Student: The target is a type II toxin-antitoxin system RelE/ParE family toxin from a Deltaproteobacteria bacterium, possibly one domain of it: MKITLTEAFQRDAKTLAAPEQAALLEVLLKIPASLKDLHRHQGLGLRKIHASGVFEARVGLGLRIVFGYRENEIFLHRVGTHEDVRRYLKSL

The starting binder is this nanobody: QVQLQESGGGLVQPGGSLRLSCAASGFTSDLQIMRWYRQAPGEEREFVAFIIILLDITNYADSVKGRFTISRDNGKNTLYLQMNSLKPEDTAVYFCVALQPLQPASWGQGTQVTVSS

Computed backbone of the complex, before any changes:
């Protein structure tokens, strides 16, 4: 499964504090397995949030990661607050 | 498949320095997670440090924080571990490890670091 880090995602991730970056690492390792078995997403809160194949998952206590998934490829779009996710969805 | 070649281990006196290298190739995605682990005789493998390469996110075990620095060479996909102020308890085989989701971790062969008077 191929994972692409968009420049927007890279900029977002670099603004996170160290505990948030550690939480991000754990989520990034778990997402591919969770996509193959949605019954076992173990607290990630993984869900599809747009018909075009956009998903979200939790990162720590107050953050979300937003990504696309299609054809066995993952495109990491953004990581930020619930408000940041809402803003991203409006831009679709 | 990620392929790893480690180098730079050796014998050094307490307080000395070494720089370990790990040449990596074969990553197929932008998510490139590299770790250093070490194993002393009769002990379990111990986490030392990690980096998420494109994000420049790094982390260190408390026992090495402030003494060890992980870095990389963009041009050659080479990961480094700079080890300063070495102590006898740092004596171990050091492993470079590449993590990719849905695949077993890729391990190097290990390089021996010995800190002794």
């Amino acid at each position: 499964m191929k994972i692409t880090l968009t420049e927007a995602f890279q900029r977002d991730a670099k603004t996170l504090a160290a505990p948030e970056q550690a939480a991000l690492l754990e989520v990034l390792l778990k997402i591919p397995a969770s996509l193959k078995d949605l019954h076992r997403h173990q607290g990630l809160g993984l869900r599809k949030i747009h018909a075009s194949g956009v998903f979200e998952a939790r990162v720590g206590l107050g953050l979300r990661i937003v990504f696309g998934y299609r054809e066995n490829e993952i495109f990491l779009h953004r990581v930020g607050t619930h408000e940041d996710v809402r803003r991203y969805l409006k831009s679709l | 498949q990620v392929q790893l070649q480690e180098s730079g281990g050796g014998l050094v006196q307490p307080g000395g320095s070494l720089r370990l290298s790990c040449a990596a190739s074969g990553f197929t995605s932008d998510l490139q997670i590299m770790r250093w682990y070490r194993q002393a005789p009769g002990e379990e493998r111990e986490f030392v440090a990690f980096i998420i390469i494109l994000l420049d996110i790094t982390n260190y075990a408390d026992s090495v924080k402030g003494r060890f620095t992980i870095s990389r060479d963009n041009g050659k996909n080479t990961l480094y571990l700079q080890m300063n102020s070495l102590k006898p308890e740092d004596t171990a085989v050091y492993f470079c490890v590449a993590l990719q989701p849905l695949q077993p971790a890729s391990w190097g062969q290990g390089t021996q670091v010995t800190v002794s008077s």

Where do they meet?

Tutor: On a largely hydrophobic surface of the target, formed by Ile3 and Leu5 in a strand and by helical residues including Ala13, Gln21, Leu25, Leu28, Leu29 and Pro32. All three of the nanobody's binding loops, the CDRs, take part. Numbering runs sequentially along each chain, without an antibody scheme. Every structure and outcome here is predicted rather than measured.

Student: The first candidate is L102M in CDR3, where Leu102 rests against the target's Pro32, Ala33 and Lys36. What happens?

Tutor: It ranks about level with the start, which remains the parent, meaning the best design so far. Methionine touches the same residues, so one flexible nonpolar side chain apparently substitutes for another.

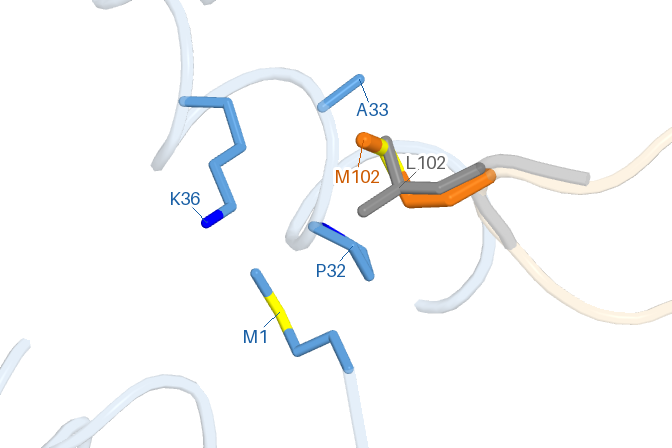
L102M is shown with the old side chain gray, the new one orange, and the target's Met1, Pro32, Ala33 and Lys36 blue. Dashes in these pictures mark polar contacts in a single prediction; the text counts only contacts that most of the models share.

Student: Next door, the binder's Pro101 lies against the target's Leu29 and Pro32. What does P101K do?

Tutor: It is predicted to be severely damaging and is dropped. The binder cannot be placed reliably, so there are no new contacts to interpret. Plausibly, a charge suits this nonpolar patch poorly, or the loop needs proline's rigidity.

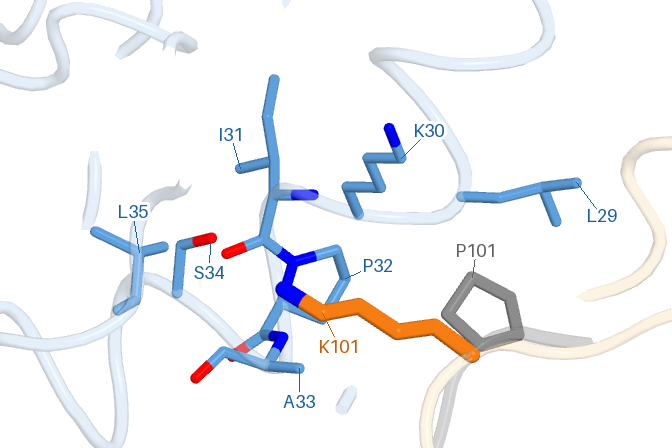
P101K is laid onto the parent's pose, near target residues Leu29 through Leu35.

Student: In CDR2, Phe50 touches the target's Leu25. How does F50W fare?

Tutor: Predicted affinity increases, and this becomes the parent. Trp50 keeps the target's Leu25 and adds its Ala22, while the binder's Ile57 picks up the target's Ala13. The larger ring system probably covers the helix more fully.

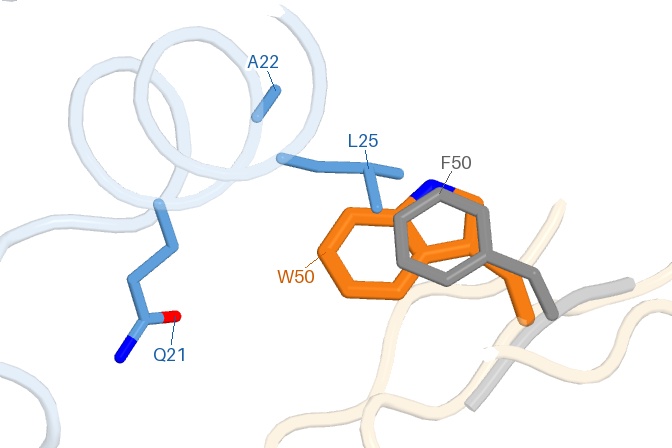
F50W appears beside the target's Gln21, Ala22 and Leu25.

Student: With Trp50 in place, the binder's Leu102 still meets the target's Pro32, Ala33 and Lys36. What about L102M here?

Tutor: The predicted effect is neutral, so leucine stays. Methionine has the same partners, suggesting that the CDR2 change leaves this spot's preferences alone.

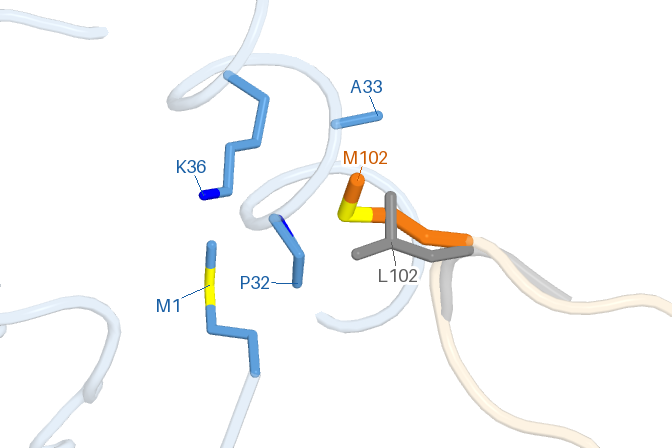
L102M is drawn with the target's Met1, Pro32, Ala33 and Lys36.

Student: And L102N, replacing that same leucine and its contacts with a polar amide?

Tutor: That ranks lower and is not kept. Asn102 only grazes the target's Met1, Pro32, Ala33 and Lys36. The binder's Ser29 also trades its packing on the target's Lys2 and Ile3 for a hydrogen bond to the Ile3 backbone. Asparagine likely lacks the nonpolar surface that leucine and methionine supply.

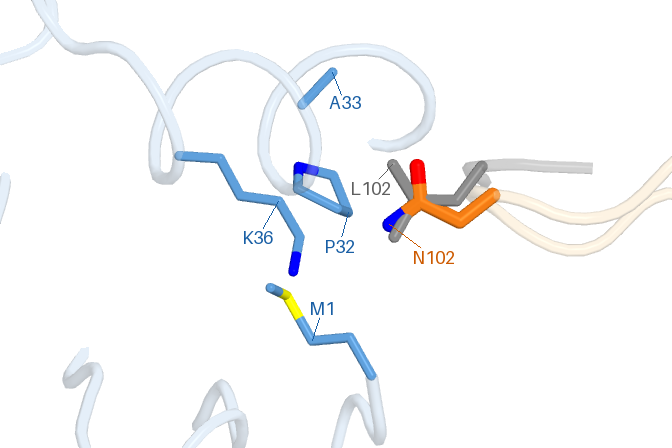
L102N is shown near the target's Met1, Pro32, Ala33 and Lys36.

Student: Ile52 in CDR2 sits against the target's Leu25. How does I52Y compare?

Tutor: It is far inferior by the score, so isoleucine remains. Tyr52 reaches the target's Leu5 as well as Leu25, but the binder's Leu55 and Ile57 both lose the target's Ala13, and its Ser29 loses the target's Lys2. The bulky ring may wedge the surfaces apart, making an extra local contact costly overall.

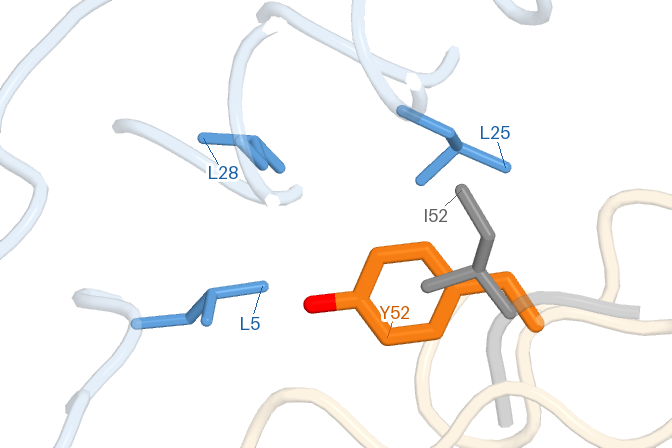
I52Y appears among the target's Leu5, Leu25 and Leu28.

Student: One candidate pairs L54I with L99Q. Leu54 in CDR2 only brushes the target's Leu5, Gln10 and Lys14, while Leu99 in CDR3 contacts the target's Leu29. What is the result?

Tutor: The pair ranks higher, and both mutations enter the parent. Ile54 settles against the target's Leu5 and Gln10, and Gln99 retains the Leu29 contact. In CDR1, Ser29 loses its packing on the target's Lys2 and Ile3, and Asp30 its hydrogen bond to the target's Leu5 backbone. Isoleucine's branching may fit better, but neither mutation can be credited separately.

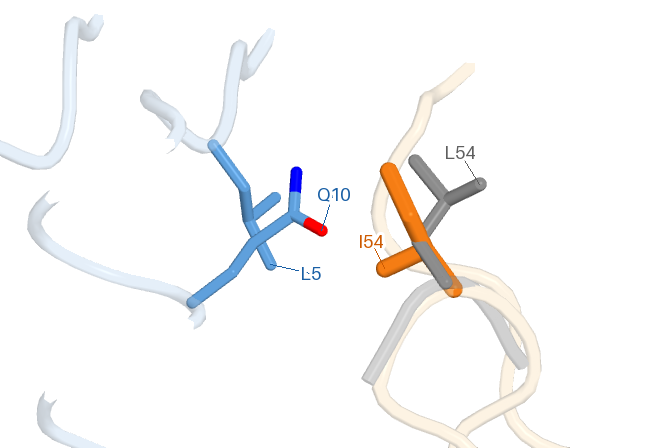
L54I is drawn beside the target's Leu5 and Gln10.

Student: In this parent, Leu102 again lies on the target's Pro32, Ala33 and Lys36. What does L102M give now?

Tutor: It is tolerated without a gain, and the parent stands. The contacts are once more unchanged, so the two side chains look interchangeable here.

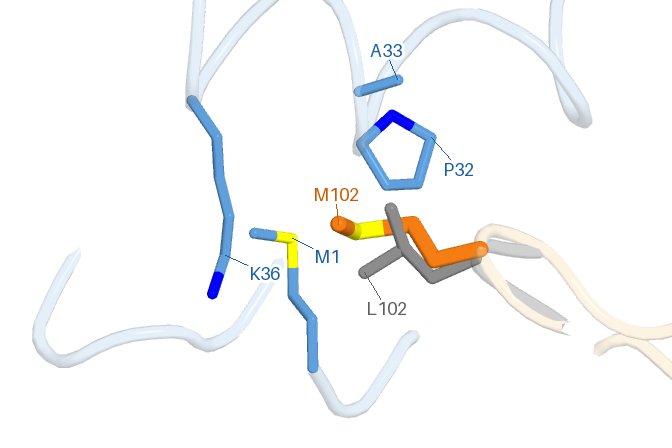
L102M appears with the target's Met1, Pro32, Ala33 and Lys36.

Student: The binder's Trp50 covers the target's Ala22 and Leu25. What about the reversal, W50F?

Tutor: Predicted affinity decreases, so tryptophan stays. Phe50 touches both residues this time, so reaching Ala22 cannot be the whole explanation. The binder's Ile54 and Leu55 lose the target's Gln10 and Ala13, respectively, although its Arg35 gains a salt bridge to the target's Glu26 and its Asn59 a hydrogen bond to the target's Ala18 backbone. Tryptophan's bulk may help seat the rest of CDR2.

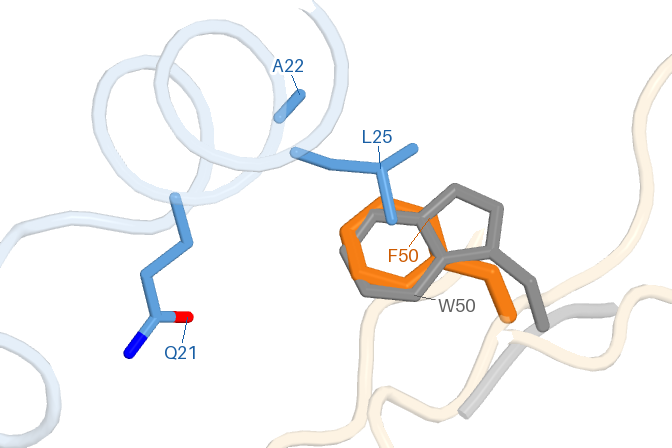
W50F is shown against the target's Gln21, Ala22 and Leu25.

Student: The parent's Pro101 now contacts the target's Ile3, Leu29 and Pro32. How does P101N do?

Tutor: The predicted effect is strongly negative, and proline is retained. Asn101 exchanges that packing for a hydrogen bond to the backbone of the target's Met1, and the binder's Ile54 loses the target's Leu5. Since asparagine is uncharged, lost nonpolar packing or loop shape could explain both this and the lysine result.

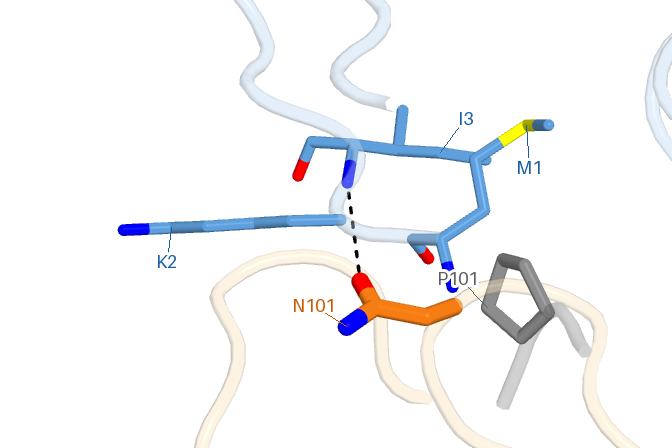
P101N is shown near the target's Met1, Lys2 and Ile3, with the parent laid onto the new pose.

Student: Suppose P101V comes with L102W, changing that proline and the leucine that rests on the target's Pro32, Ala33 and Lys36?

Tutor: The candidate ranks lower and is set aside. Val101 keeps the target's Ile3 and Leu29 but not Pro32, while Trp102 lies on the target's Met1 and Ile3 instead. The binder's Ile33 and Ile54 lose the target's Leu29 and Leu5, respectively. Hydrophobicity seems insufficient without a matching shape, though either mutation could be responsible.

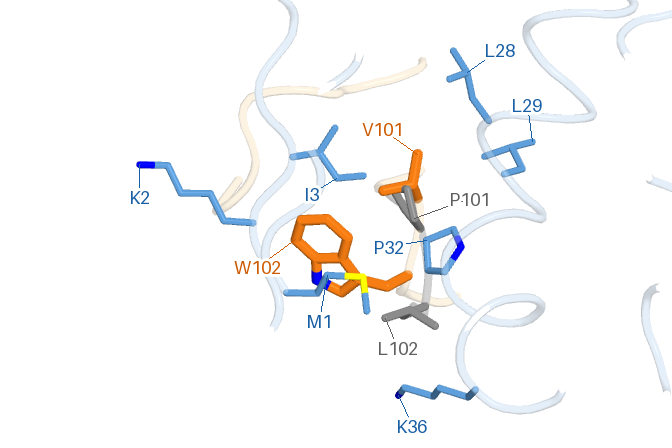
P101V and L102W appear with target residues including Met1, Ile3, Leu29 and Pro32.

Student: Another pair is I57S with L102Q. Ile57 in CDR2 touches the target's Ala13 and Gln21, and Leu102 has its usual partners. How does it rank?

Tutor: Far lower, so neither is carried forward. Ser57 hydrogen-bonds to the target's Gln21 in place of packing. Gln102 keeps only the target's Pro32, which the binder's Pro101 loses, while the binder's Asp30 regains its bond to the target's Leu5 backbone. The polar bonds probably cannot repay the packing lost in both loops, but each mutation's share is unknown.

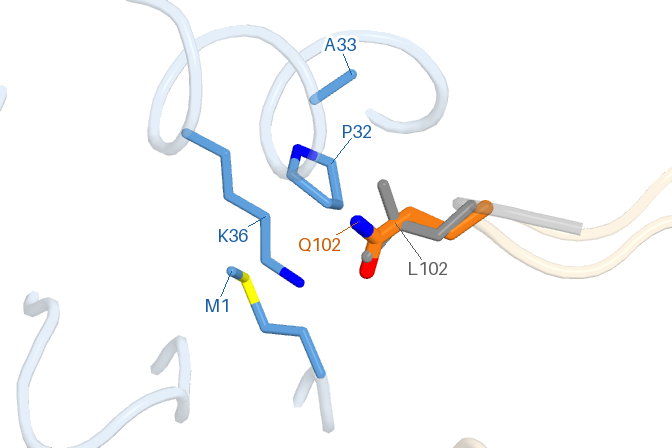
L102Q is drawn near the target's Met1, Pro32, Ala33 and Lys36.

Student: In CDR1, Leu31 nestles against the target's Ile3 and Leu28. What follows from L31F?

Tutor: It is inferior by the score, leaving the parent unchanged. Phe31 has the same partners, while the binder's Ile54 loses the target's Gln10. The contacts explain little here; the rigid ring may simply fit less well.

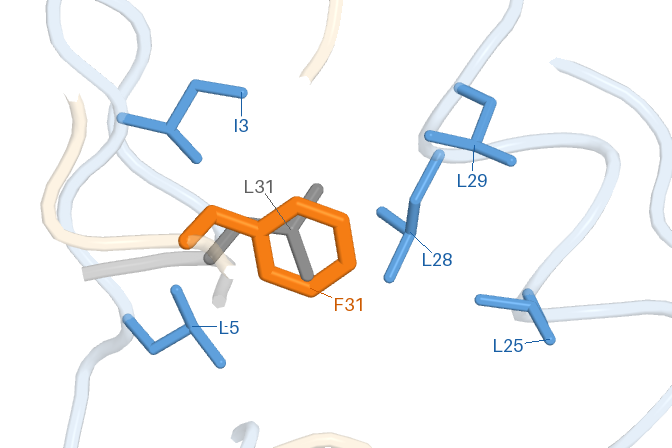
L31F is shown among the target's Ile3, Leu5, Leu25, Leu28 and Leu29.

Student: Its neighbour Asp30 makes a backbone-to-backbone hydrogen bond with the target's Ile3 and touches its Thr4. What about D30V?

Tutor: It is predicted to be advantageous and becomes the parent. Val30 packs against Ile3 in place of those contacts. The binder's Arg35 forms a salt bridge with the target's Glu26 and its Trp50 reaches the target's Gln21, although its Ile54 loses the target's Gln10. Valine plausibly suits the nonpolar strand better than a carboxylate, which is costly to remove from water, but the distant changes may contribute.

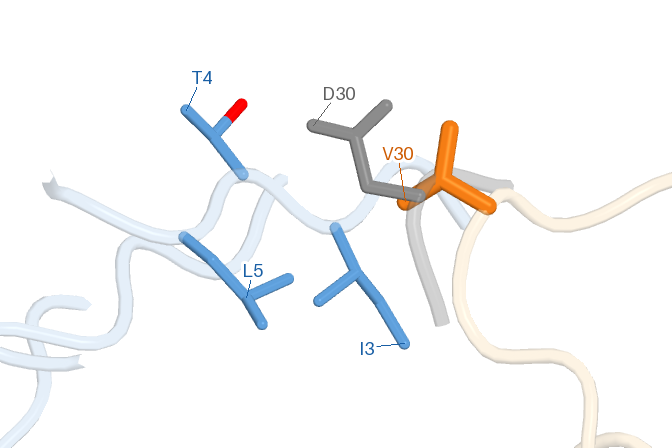
D30V appears alongside the target's Ile3, Thr4 and Leu5.

Student: That leaves the binder's Ile54 on the target's Leu5. What does I54V do?

Tutor: Predicted affinity is about unchanged, and isoleucine stays. The shorter Val54 only skims the target's Leu5 and Gln10, suggesting that close packing here matters little in this parent.

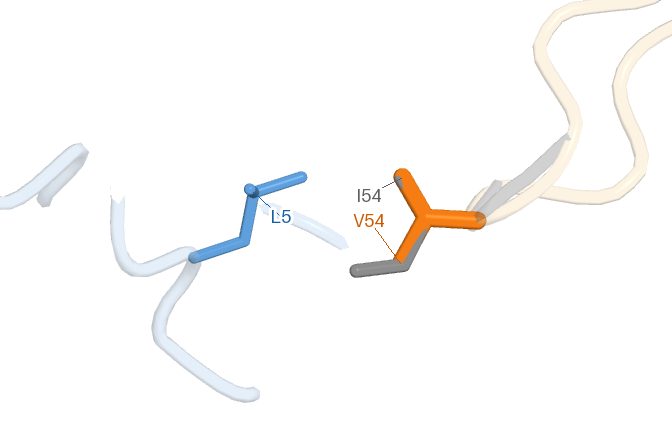
I54V is drawn next to the target's Leu5.

Student: What about L55Q with L102Y? Leu55 in CDR2 contacts the target's Leu5, Gln10 and Ala13, and Leu102 the target's Pro32, Ala33 and Lys36.

Tutor: Predicted affinity decreases sharply, and both are discarded. No dependable binding arrangement emerges. Glutamine may spoil a nonpolar contact and tyrosine may be too bulky, but their effects cannot be separated.

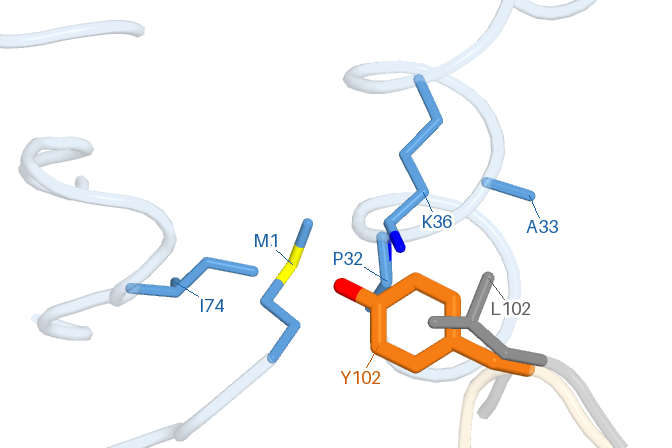
L102Y is laid onto the parent's pose, near the target's Met1, Pro32, Ala33, Lys36 and Ile74.

Student: Which design is best overall?

Tutor: The one carrying D30V, F50W, L54I and L99Q. It ranks far higher than the start, and its interface is predicted with confidence: QVQLQESGGGLVQPGGSLRLSCAASGFTSVLQIMRWYRQAPGEEREFVAWIIIILDITNYADSVKGRFTISRDNGKNTLYLQMNSLKPEDTAVYFCVAQQPLQPASWGQGTQVTVSS

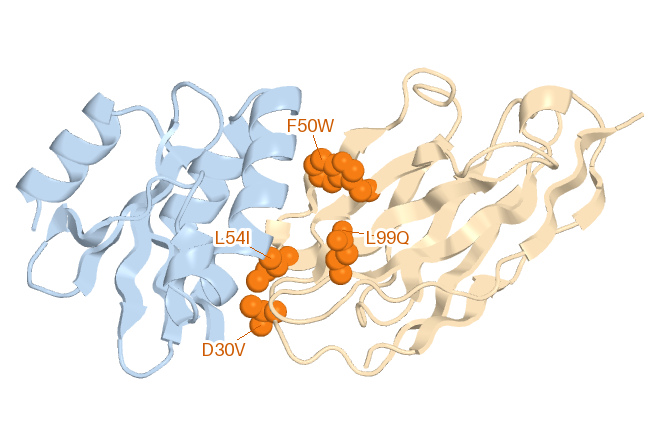
The whole final complex shows the target in pale blue, the binder in pale orange, and side chains that differ from the start as orange spheres.

Student: So what does this target want from a binder?

Tutor: The predictions favor nonpolar side chains of well-matched size. Against the target's Ile3, they prefer valine to aspartate at binder position 30 and leucine to phenylalanine at 31. Around the target's Leu25, they favor a large tryptophan at 50 but a compact isoleucine over tyrosine at 52. Near the target's Pro32, they favor proline at 101 and leucine or methionine at 102.

The binder's Ile33, Leu55 and Ile57 extend this hydrophobic face, though none is changed in isolation. Position 54 accepts isoleucine or valine, and glutamine is accommodated at 99. The binder's Arg35 pairs with the target's Glu26, but that bridge also appears in a lower-ranked candidate, so it guarantees nothing.

The predictions argue against aromatic rings at 31 and 52, against replacing Pro101, and against giving up nonpolar packing for polar side chains, even when a new hydrogen bond comes with them.